Interviewer: The target is gamma-glutamylcyclotransferase from Cytophagales: MKKQANYLFVYGTLMRGFNNPFAATLRKHSSFAGLGHFTGELYRISWYPGALYLPKSTTSVHGEVYKLIHFETLIEQLDLYEEIDSNEAQSLYIRREVPVMTERQEVISCWTYLYNQPVLAADLIPSGRFTA

The starting nanobody, numbered sequentially, is: QVQLVESGGGVVQAGGSLRLSCAASGSNYSIKIAAWYRQAPGNVRRLVAAIKIRFNYANYEDSVRGRFTISRDNAENTVSLQMNSLKPEDTAIYYCNVLLRNRITKTYLQSWGQGTQVTVSS

A model of the two together, with the target as the first chain:
Amino acid sequence: MKKQANYLFVYGTLMRGFNNPFAATLRKHSSFAGLGHFTGELYRISWYPGALYLPKSTTSVHGEVYKLIHFETLIEQLDLYEEIDSNEAQSLYIRREVPVMTERQEVISCWTYLYNQPVLAADLIPSGRFTA
Amino acid sequence: QVQLVESGGGVVQAGGSLRLSCAASGSNYSIKIAAWYRQAPGNVRRLVAAIKIRFNYANYEDSVRGRFTISRDNAENTVSLQMNSLKPEDTAIYYCNVLLRNRITKTYLQSWGQGTQVTVSS
């Protein structure tokens, strides 16, 4: 499988329209590559969401795709923002590559931050779209 | 067994100040992410202020920006909301919501406070 350029898929507070200094950092070190979705479920955890990658799900998580220009610099800062722990099993989020379907009907392998703690069914966002 | 203890609510005249606190019981917990919500009578609970502690990143509802400040103490077990220049429309039940990390087990716990009333009179 050919490794793609480093893409990031964001579905939460790093998207455009959120007042987040790390969203500004993301845009400084990347270019917007469009909208997309991956198969899974989106949950409202608190003022921030969490997504699960579930390739057999009938639902999708919708968000934004960014092509990373300064991957090493950017990803270190984003991992800290997403509370990535040295022991991955204990992290709040885990960073994974997932297949993202774009609006141009292309599949791009993207990094994304998947929620790594228990979720409550009542917190499901049925639309798979996080809004402020 | 974690309890959140909210304090600092009460009645204040318009233009006054209050400081809300939300403290997690137990020395093994550190607050990593926190928020204050409020709910006026007949309305939904709305986000007022939020913080990711590691980055000192705080975000505020537009109506409180510049007047309210969310923070965590140095001991990492208490989050506060400093509320200045209070207005009658700030009257609501205020709820804290925190993500706690157990420093020993490395597990996370999301928890809500029970709510504290803030009443701002004209």
């Amino acid at each position: 499988m050919k490794k793609q350029a480093n893409y990031l898929f964001v579905y939460g507070t790093l998207m455009r329209g959120f007042n987040n200094p790390f969203a500004a950092t993301l845009r400084k070190h990347s270019s917007f590559a469009g909208l997309g979705h991956f198969t899974g479920e989106l949950y409202r955890i608190s003022w921030y969401p969490g997504a699960l990658y579930l390739p057999k799900s009938t639902t999708s998580v919708h968000g934004e795709v960014y092509k990373l220009i300064h991957f090493e610099t950017l990803i270190e800062q984003l991992d800290l923002y997403e509370e990535i722990d040295s022991n991955e099993a204990q992290s709040l989020y885990i960073r994974r590559e997932v297949p993202v379907m774009t609006e141009r009907q292309e599949v791009i392998s993207c990094w994304t931050y998947l929620y790594n703690q228990p979720v409550l069914a009542a917190d499901l966002i049925p639309s798979g779209r996080f809004t402020a | 067994q974690v309890q959140l203890v909210e304090s600092g609510g009460g009645v204040v005249q318009a233009g006054g100040s209050l400081r809300l606190s939300c403290a997690a019981s137990g020395s093994n917990y550190s607050i990593k992410i926190a928020a204050w919500y409020r709910q006026a009578p007949g309305n939904v609970r709305r986000l007022v202020a939020a913080i990711k502690i590691r980055f000192n990143y705080a975000n505020y509802e537009d109506s409180v920006r510049g007047r309210f400040t969310i923070s965590r103490d140095n001991a990492e077990n208490t989050v506060s909301l400093q509320m200045n220049s209070l207005k009658p429309e700030d009257t609501a039940i205020y709820y804290c919501n925190v993500l706690l990390r157990n420093r020993i087990t490395k597990t996370y716990l999301q928890s809500w406070g029970q709510g504290t009333q803030v009443t701002v009179s004209s």

Designer: Every structure and binding outcome here is a computed prediction, not a measurement.

Interviewer: What does A34Y/R54W/Y57S do? Written as swaps, that is A34->Y/R54->W/Y57->S. Binder A34 hydrogen-bonds through its backbone to target W47, R54 contacts target L80 and E83, and Y57 covers target N19, N20, P21 and W47.

Designer: Predicted affinity decreases. Y34 makes no lasting contact, W54 forfeits the salt bridge to target E83, and S57 retains only P21. Lost charge pairing and coverage probably both contribute.

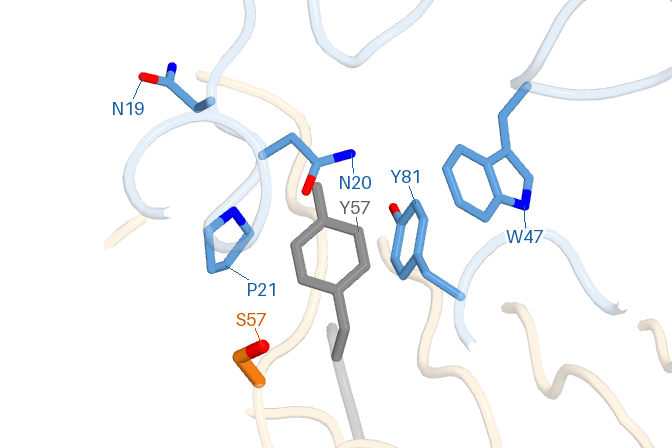
Y57->S near target N19, N20, P21 and W47, with the old side chain gray, the new orange and target residues blue. Throughout, dashed lines are the polar contacts of just the one model drawn; some don't hold up in repeat predictions, and the text doesn't count them.

Interviewer: The start remains our template, then. And F55->L/K106->R/Q110->Y? F55 rests against target F22, L80 and Y81, K106 against Q90, and Q110 hydrogen-bonds to Y48.

Designer: The modelled interaction gets weaker. L55 keeps its partners, R106 pairs with target D85, and Y110 contacts I45 and S46. Binder R54 and Y57 each lose a contact, but no culprit is clear.

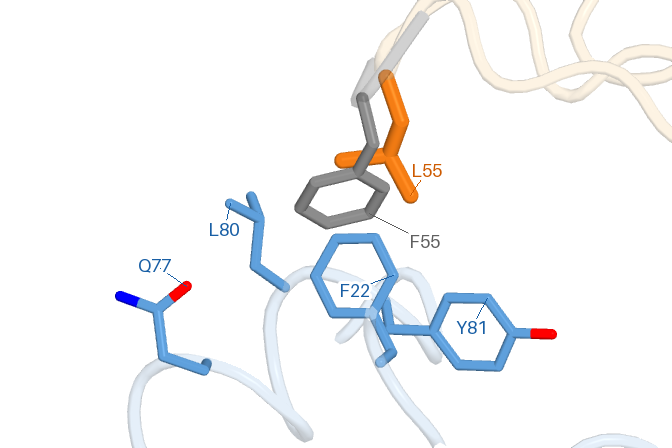
F55->L beside target F22, L80 and Y81.

Interviewer: What about I33->L/N59->T/Y108->Q? I33 lies against target W47 and Y48, N59 grazes N19, and Y108 in CDR3 covers L92 and Q117.

Designer: This variant is computed to be unfavorable, with no reliable binding position. Losing the ring at 108 may matter, though the other swaps cloud that reading.

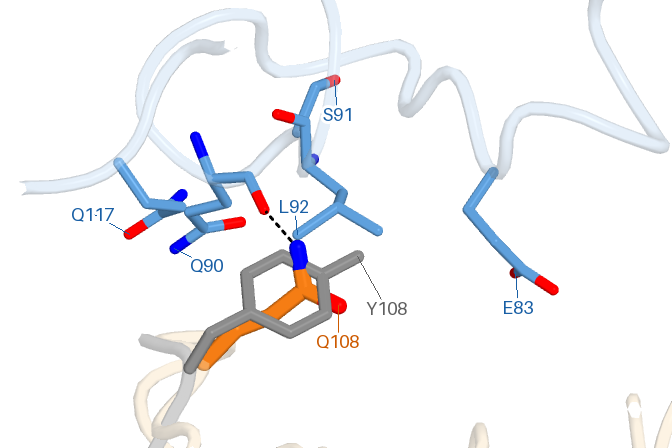
Y108->Q near target Q90, L92 and Q117.

Interviewer: Suppose we take N59->A/Y108->S, shrinking those same side chains at target N19 and L92.

Designer: Predicted affinity decreases sharply, and the placement is again uncertain. Since N59 contributes little contact, I suspect serine is too small to cover target L92.

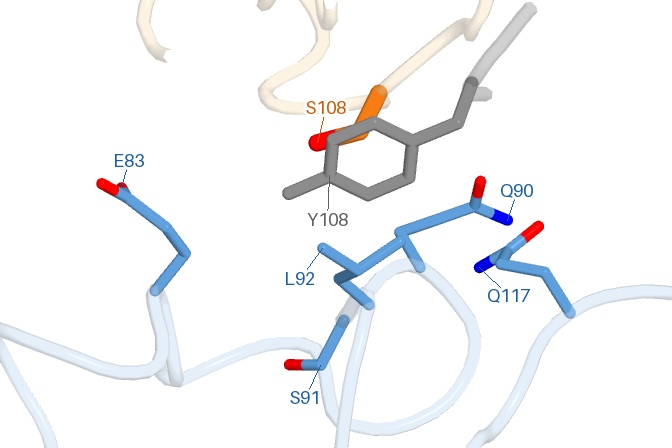
Y108->S near target Q90, L92 and Q117.

Interviewer: How does F55->H/N59->D/Y108->W fare, at the target's F22 patch, N19 and L92 respectively?

Designer: The modelled interaction is essentially unchanged, so the template stays. H55 and W108 preserve their packing and add hydrogen bonds to the target backbone, while binder R54 loses one. Gains and losses may cancel.

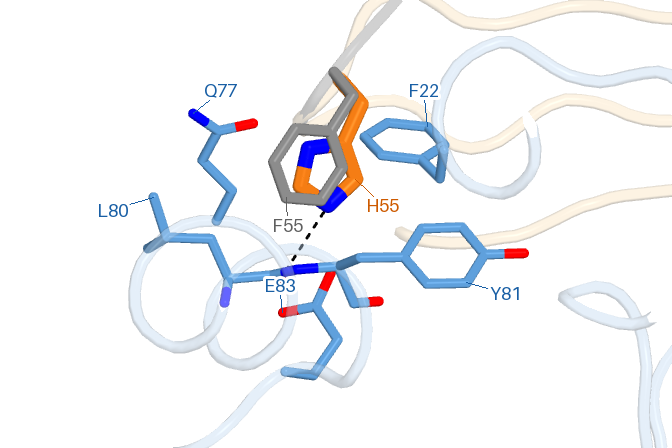
F55->H beside target F22, L80 and Y81.

Interviewer: And K32->R/Y108->W? K32 in CDR1 has no stable partner, while Y108 sits on target L92 and Q117.

Designer: Predicted affinity increases, making this the template. R32 forms a salt bridge with target E83. W108 keeps both partners, reaches E83 and hydrogen-bonds to the Q90 backbone. Tryptophan brought no net gain in the previous combination, so arginine may matter too.

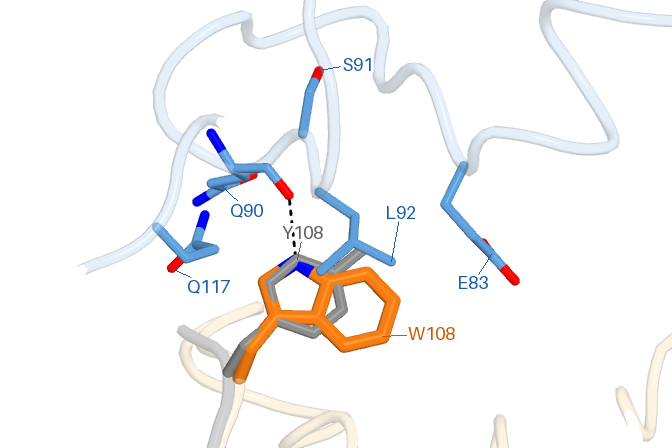
Y108->W among target E83, Q90, L92 and Q117.

Interviewer: Take A34->Y/Y57->L/W108->S. A34 now just brushes target W47, Y57 covers N19 through P21, and W108 spans E83, Q90, L92 and Q117.

Designer: The modelled interaction gets much weaker, with no dependable docking arrangement. Two contacting rings disappear, and tyrosine may crowd position 34.

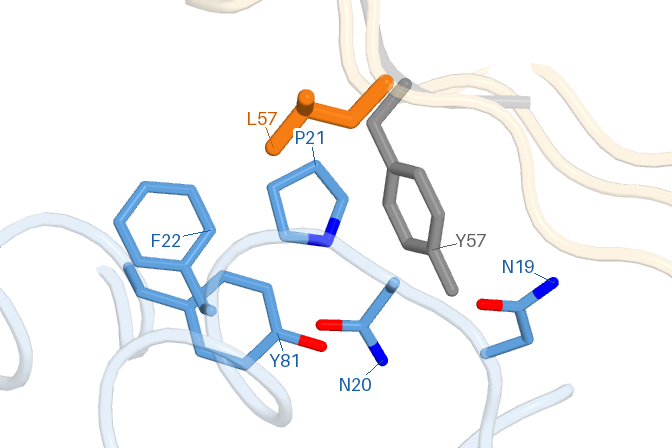
Y57->L near target N19, N20 and P21.

Interviewer: What happens with Y57->F/K106->R/Q110->L? Y57 hydrogen-bonds to the target's N19 backbone, K106 touches Q90, and Q110 now bonds to the I45 backbone.

Designer: These swaps are computed to be favorable and enter the template. F57 still covers target N20 and P21, suggesting the hydroxyl is dispensable. R106 pairs with D85 and hydrogen-bonds to Q90, while L110 meets the similarly nonpolar I45. R106 also appeared in an unfavorable variant, so it guarantees nothing.

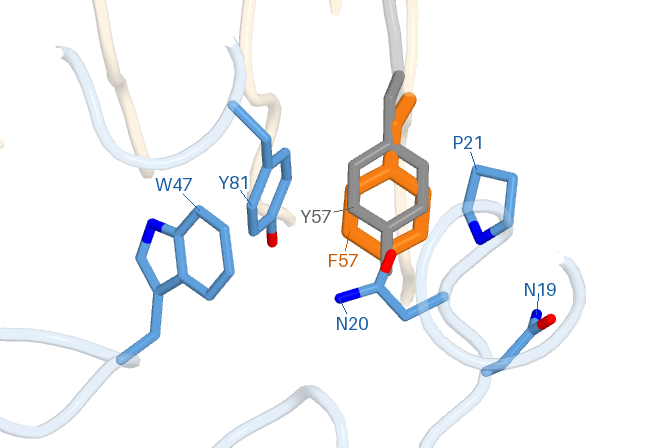
Y57->F near target N19, N20 and P21.

Interviewer: Consider R54->S/F55->S/L99->D. R54 contacts target L80 and E83, F55 the F22 patch, and L99 touches L92.

Designer: Predicted affinity decreases. S54 offers target E83 only a hydrogen bond, S55 loses F22, and D99 leaves L92 for Y48. Short polar groups probably substitute poorly for the salt bridge and hydrophobic packing.

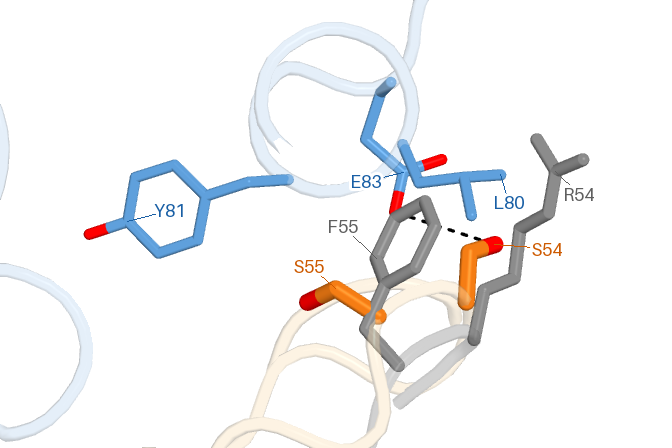
R54->S/F55->S near target L80, Y81 and E83, with the old binder overlaid on the new pose.

Interviewer: And A34->G/I51->L/L110->A? A34 and I51 only skim target W47, and L110 leans on I45.

Designer: That is computed to be strongly unfavorable. None of the new residues holds a contact, and binder R106 loses its hydrogen bond to target Q90. Alanine likely cannot reach I45, and glycine may loosen the backbone, but the contacts only partly explain such a drop.

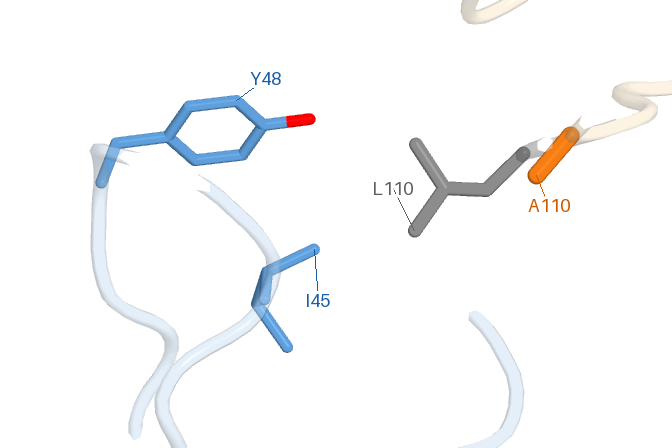
L110->A near target I45 and Y48.

Interviewer: What of F55->W/N59->L? F55 meets target F22, L80 and Y81, and N59 hardly reaches N19.

Designer: Predicted affinity holds about level, and the template stands. W55 keeps the same partners and L59 touches target W47. The patch seems to accept a larger ring without rewarding it.

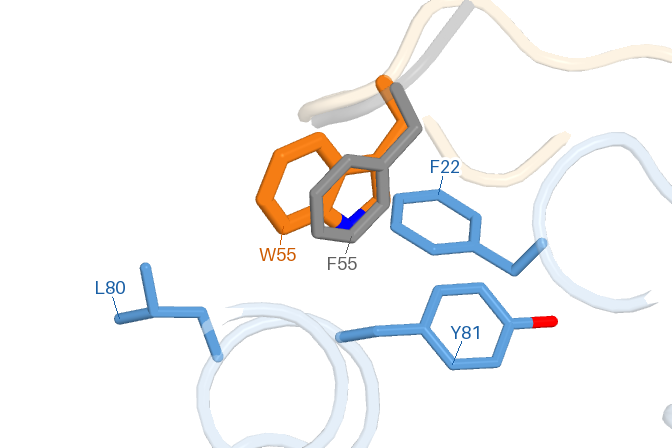
F55->W beside target F22, L80 and Y81.

Interviewer: How about I33->K/K52->D? I33 lies on target W47 and Y48, while K52 in CDR2 touches Y81 and hydrogen-bonds to its backbone.

Designer: The modelled interaction gets stronger, and both swaps join the template. K33 keeps the aromatic partners, plausibly through its long hydrocarbon stem, and D52 touches target W47 instead of Y81. These contacts don't explain the gain.

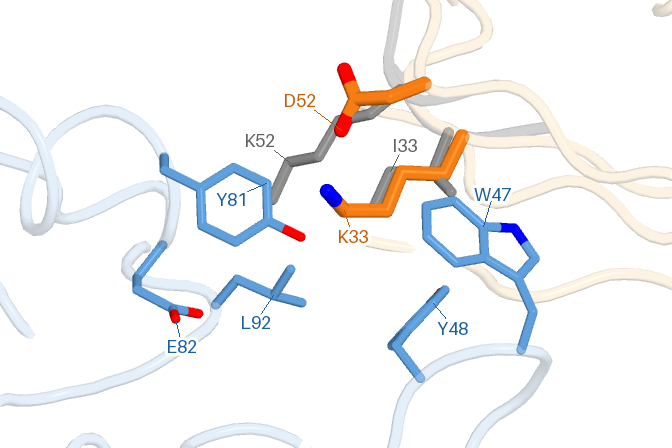
I33->K/K52->D near target W47, Y48, Y81 and E82.

Interviewer: Now R54->F/T105->V/W108->H. R54 pairs with target E83, T105 grazes Q90, and W108 spans E83, Q90, L92 and Q117.

Designer: Predicted affinity decreases. F54 has no lasting partner, and V105 stays peripheral. H108 hydrogen-bonds to target E83 and Q90 and retains L92, but loses Q117. The missing salt bridge and smaller ring are plausible causes.

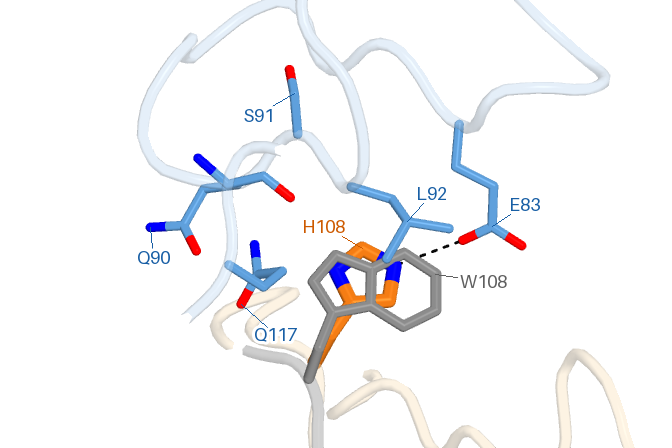
W108->H among target E83, Q90, L92 and Q117.

Interviewer: And N97->T/R106->T? N97 hydrogen-bonds to target S46, while R106 pairs with D85 and touches Q90.

Designer: The pair is computed to be unfavorable. T97 trades target S46 for W47, and T106 keeps Q90 but loses D85. Binder A34 and Y37 also lose hydrogen bonds, suggesting a disturbed network around target S46 and W47.

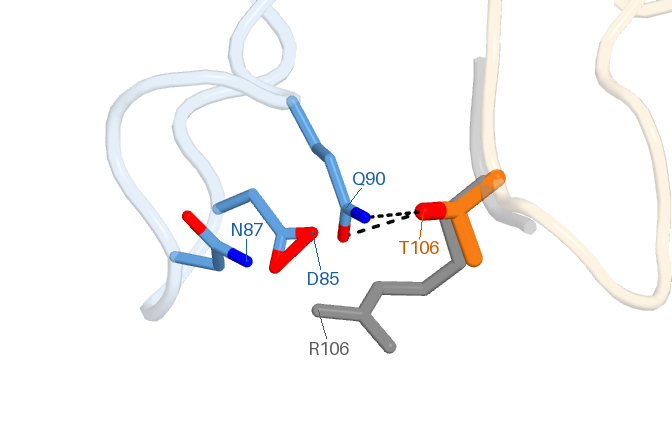
R106->T near target D85, N87 and Q90.

Interviewer: What does R101->K/R103->E/T107->Q bring? R101 engages target D85 and the Q90 backbone, and the other two have no regular partners.

Designer: The modelled interaction barely shifts, so the template is retained. K101 keeps the salt bridge to target D85 but drops the backbone bond, E103 stays free, and Q107 brushes Q90. Positive charge at 101 may be enough.

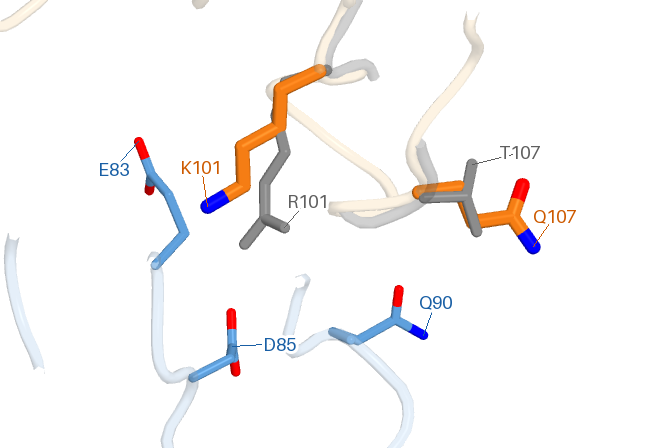
R101->K/T107->Q near target E83, D85 and Q90.

Interviewer: Which design is best overall?

Designer: The one carrying K32->R/I33->K/K52->D/Y57->F/K106->R/Y108->W/Q110->L. Its interface is confidently modelled, and its predicted affinity is far above the start's: QVQLVESGGGVVQAGGSLRLSCAASGSNYSIRKAAWYRQAPGNVRRLVAAIDIRFNFANYEDSVRGRFTISRDNAENTVSLQMNSLKPEDTAIYYCNVLLRNRITRTWLLSWGQGTQVTVSS

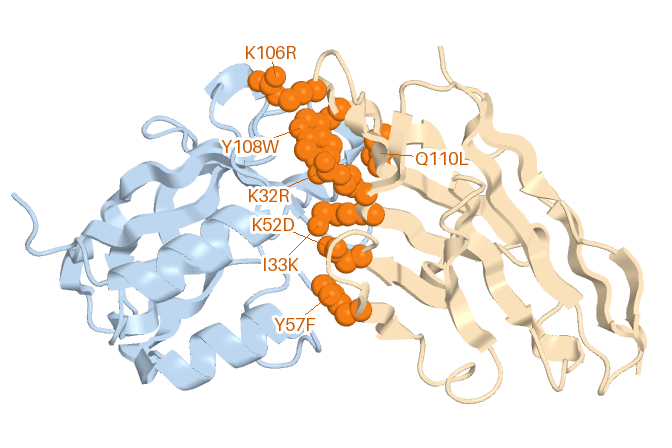
The final complex, target pale blue and binder pale orange, with changed side chains as orange spheres.

Interviewer: So what does this target want from a binder?

Designer: The predictions favor enclosing target W47 with binder K33, A34, Y37, L47, A50 and D52, while Y37 and N97 hydrogen-bond to target S46. They favor positive charges at binder 32 and 54 for target E83, and at 101 and 106 for D85. Rings suit binder 55, against target F22, L80 and Y81, and 57, against N20 and P21. Tryptophan at 108 and leucine at 99 cover target L92, and leucine at 110 meets I45.

They disfavor variants that shrink 108, remove the ring at 57, neutralize 54 or 106, or replace alanine at 34. Every swap came in company, though, so each individual preference remains an inference.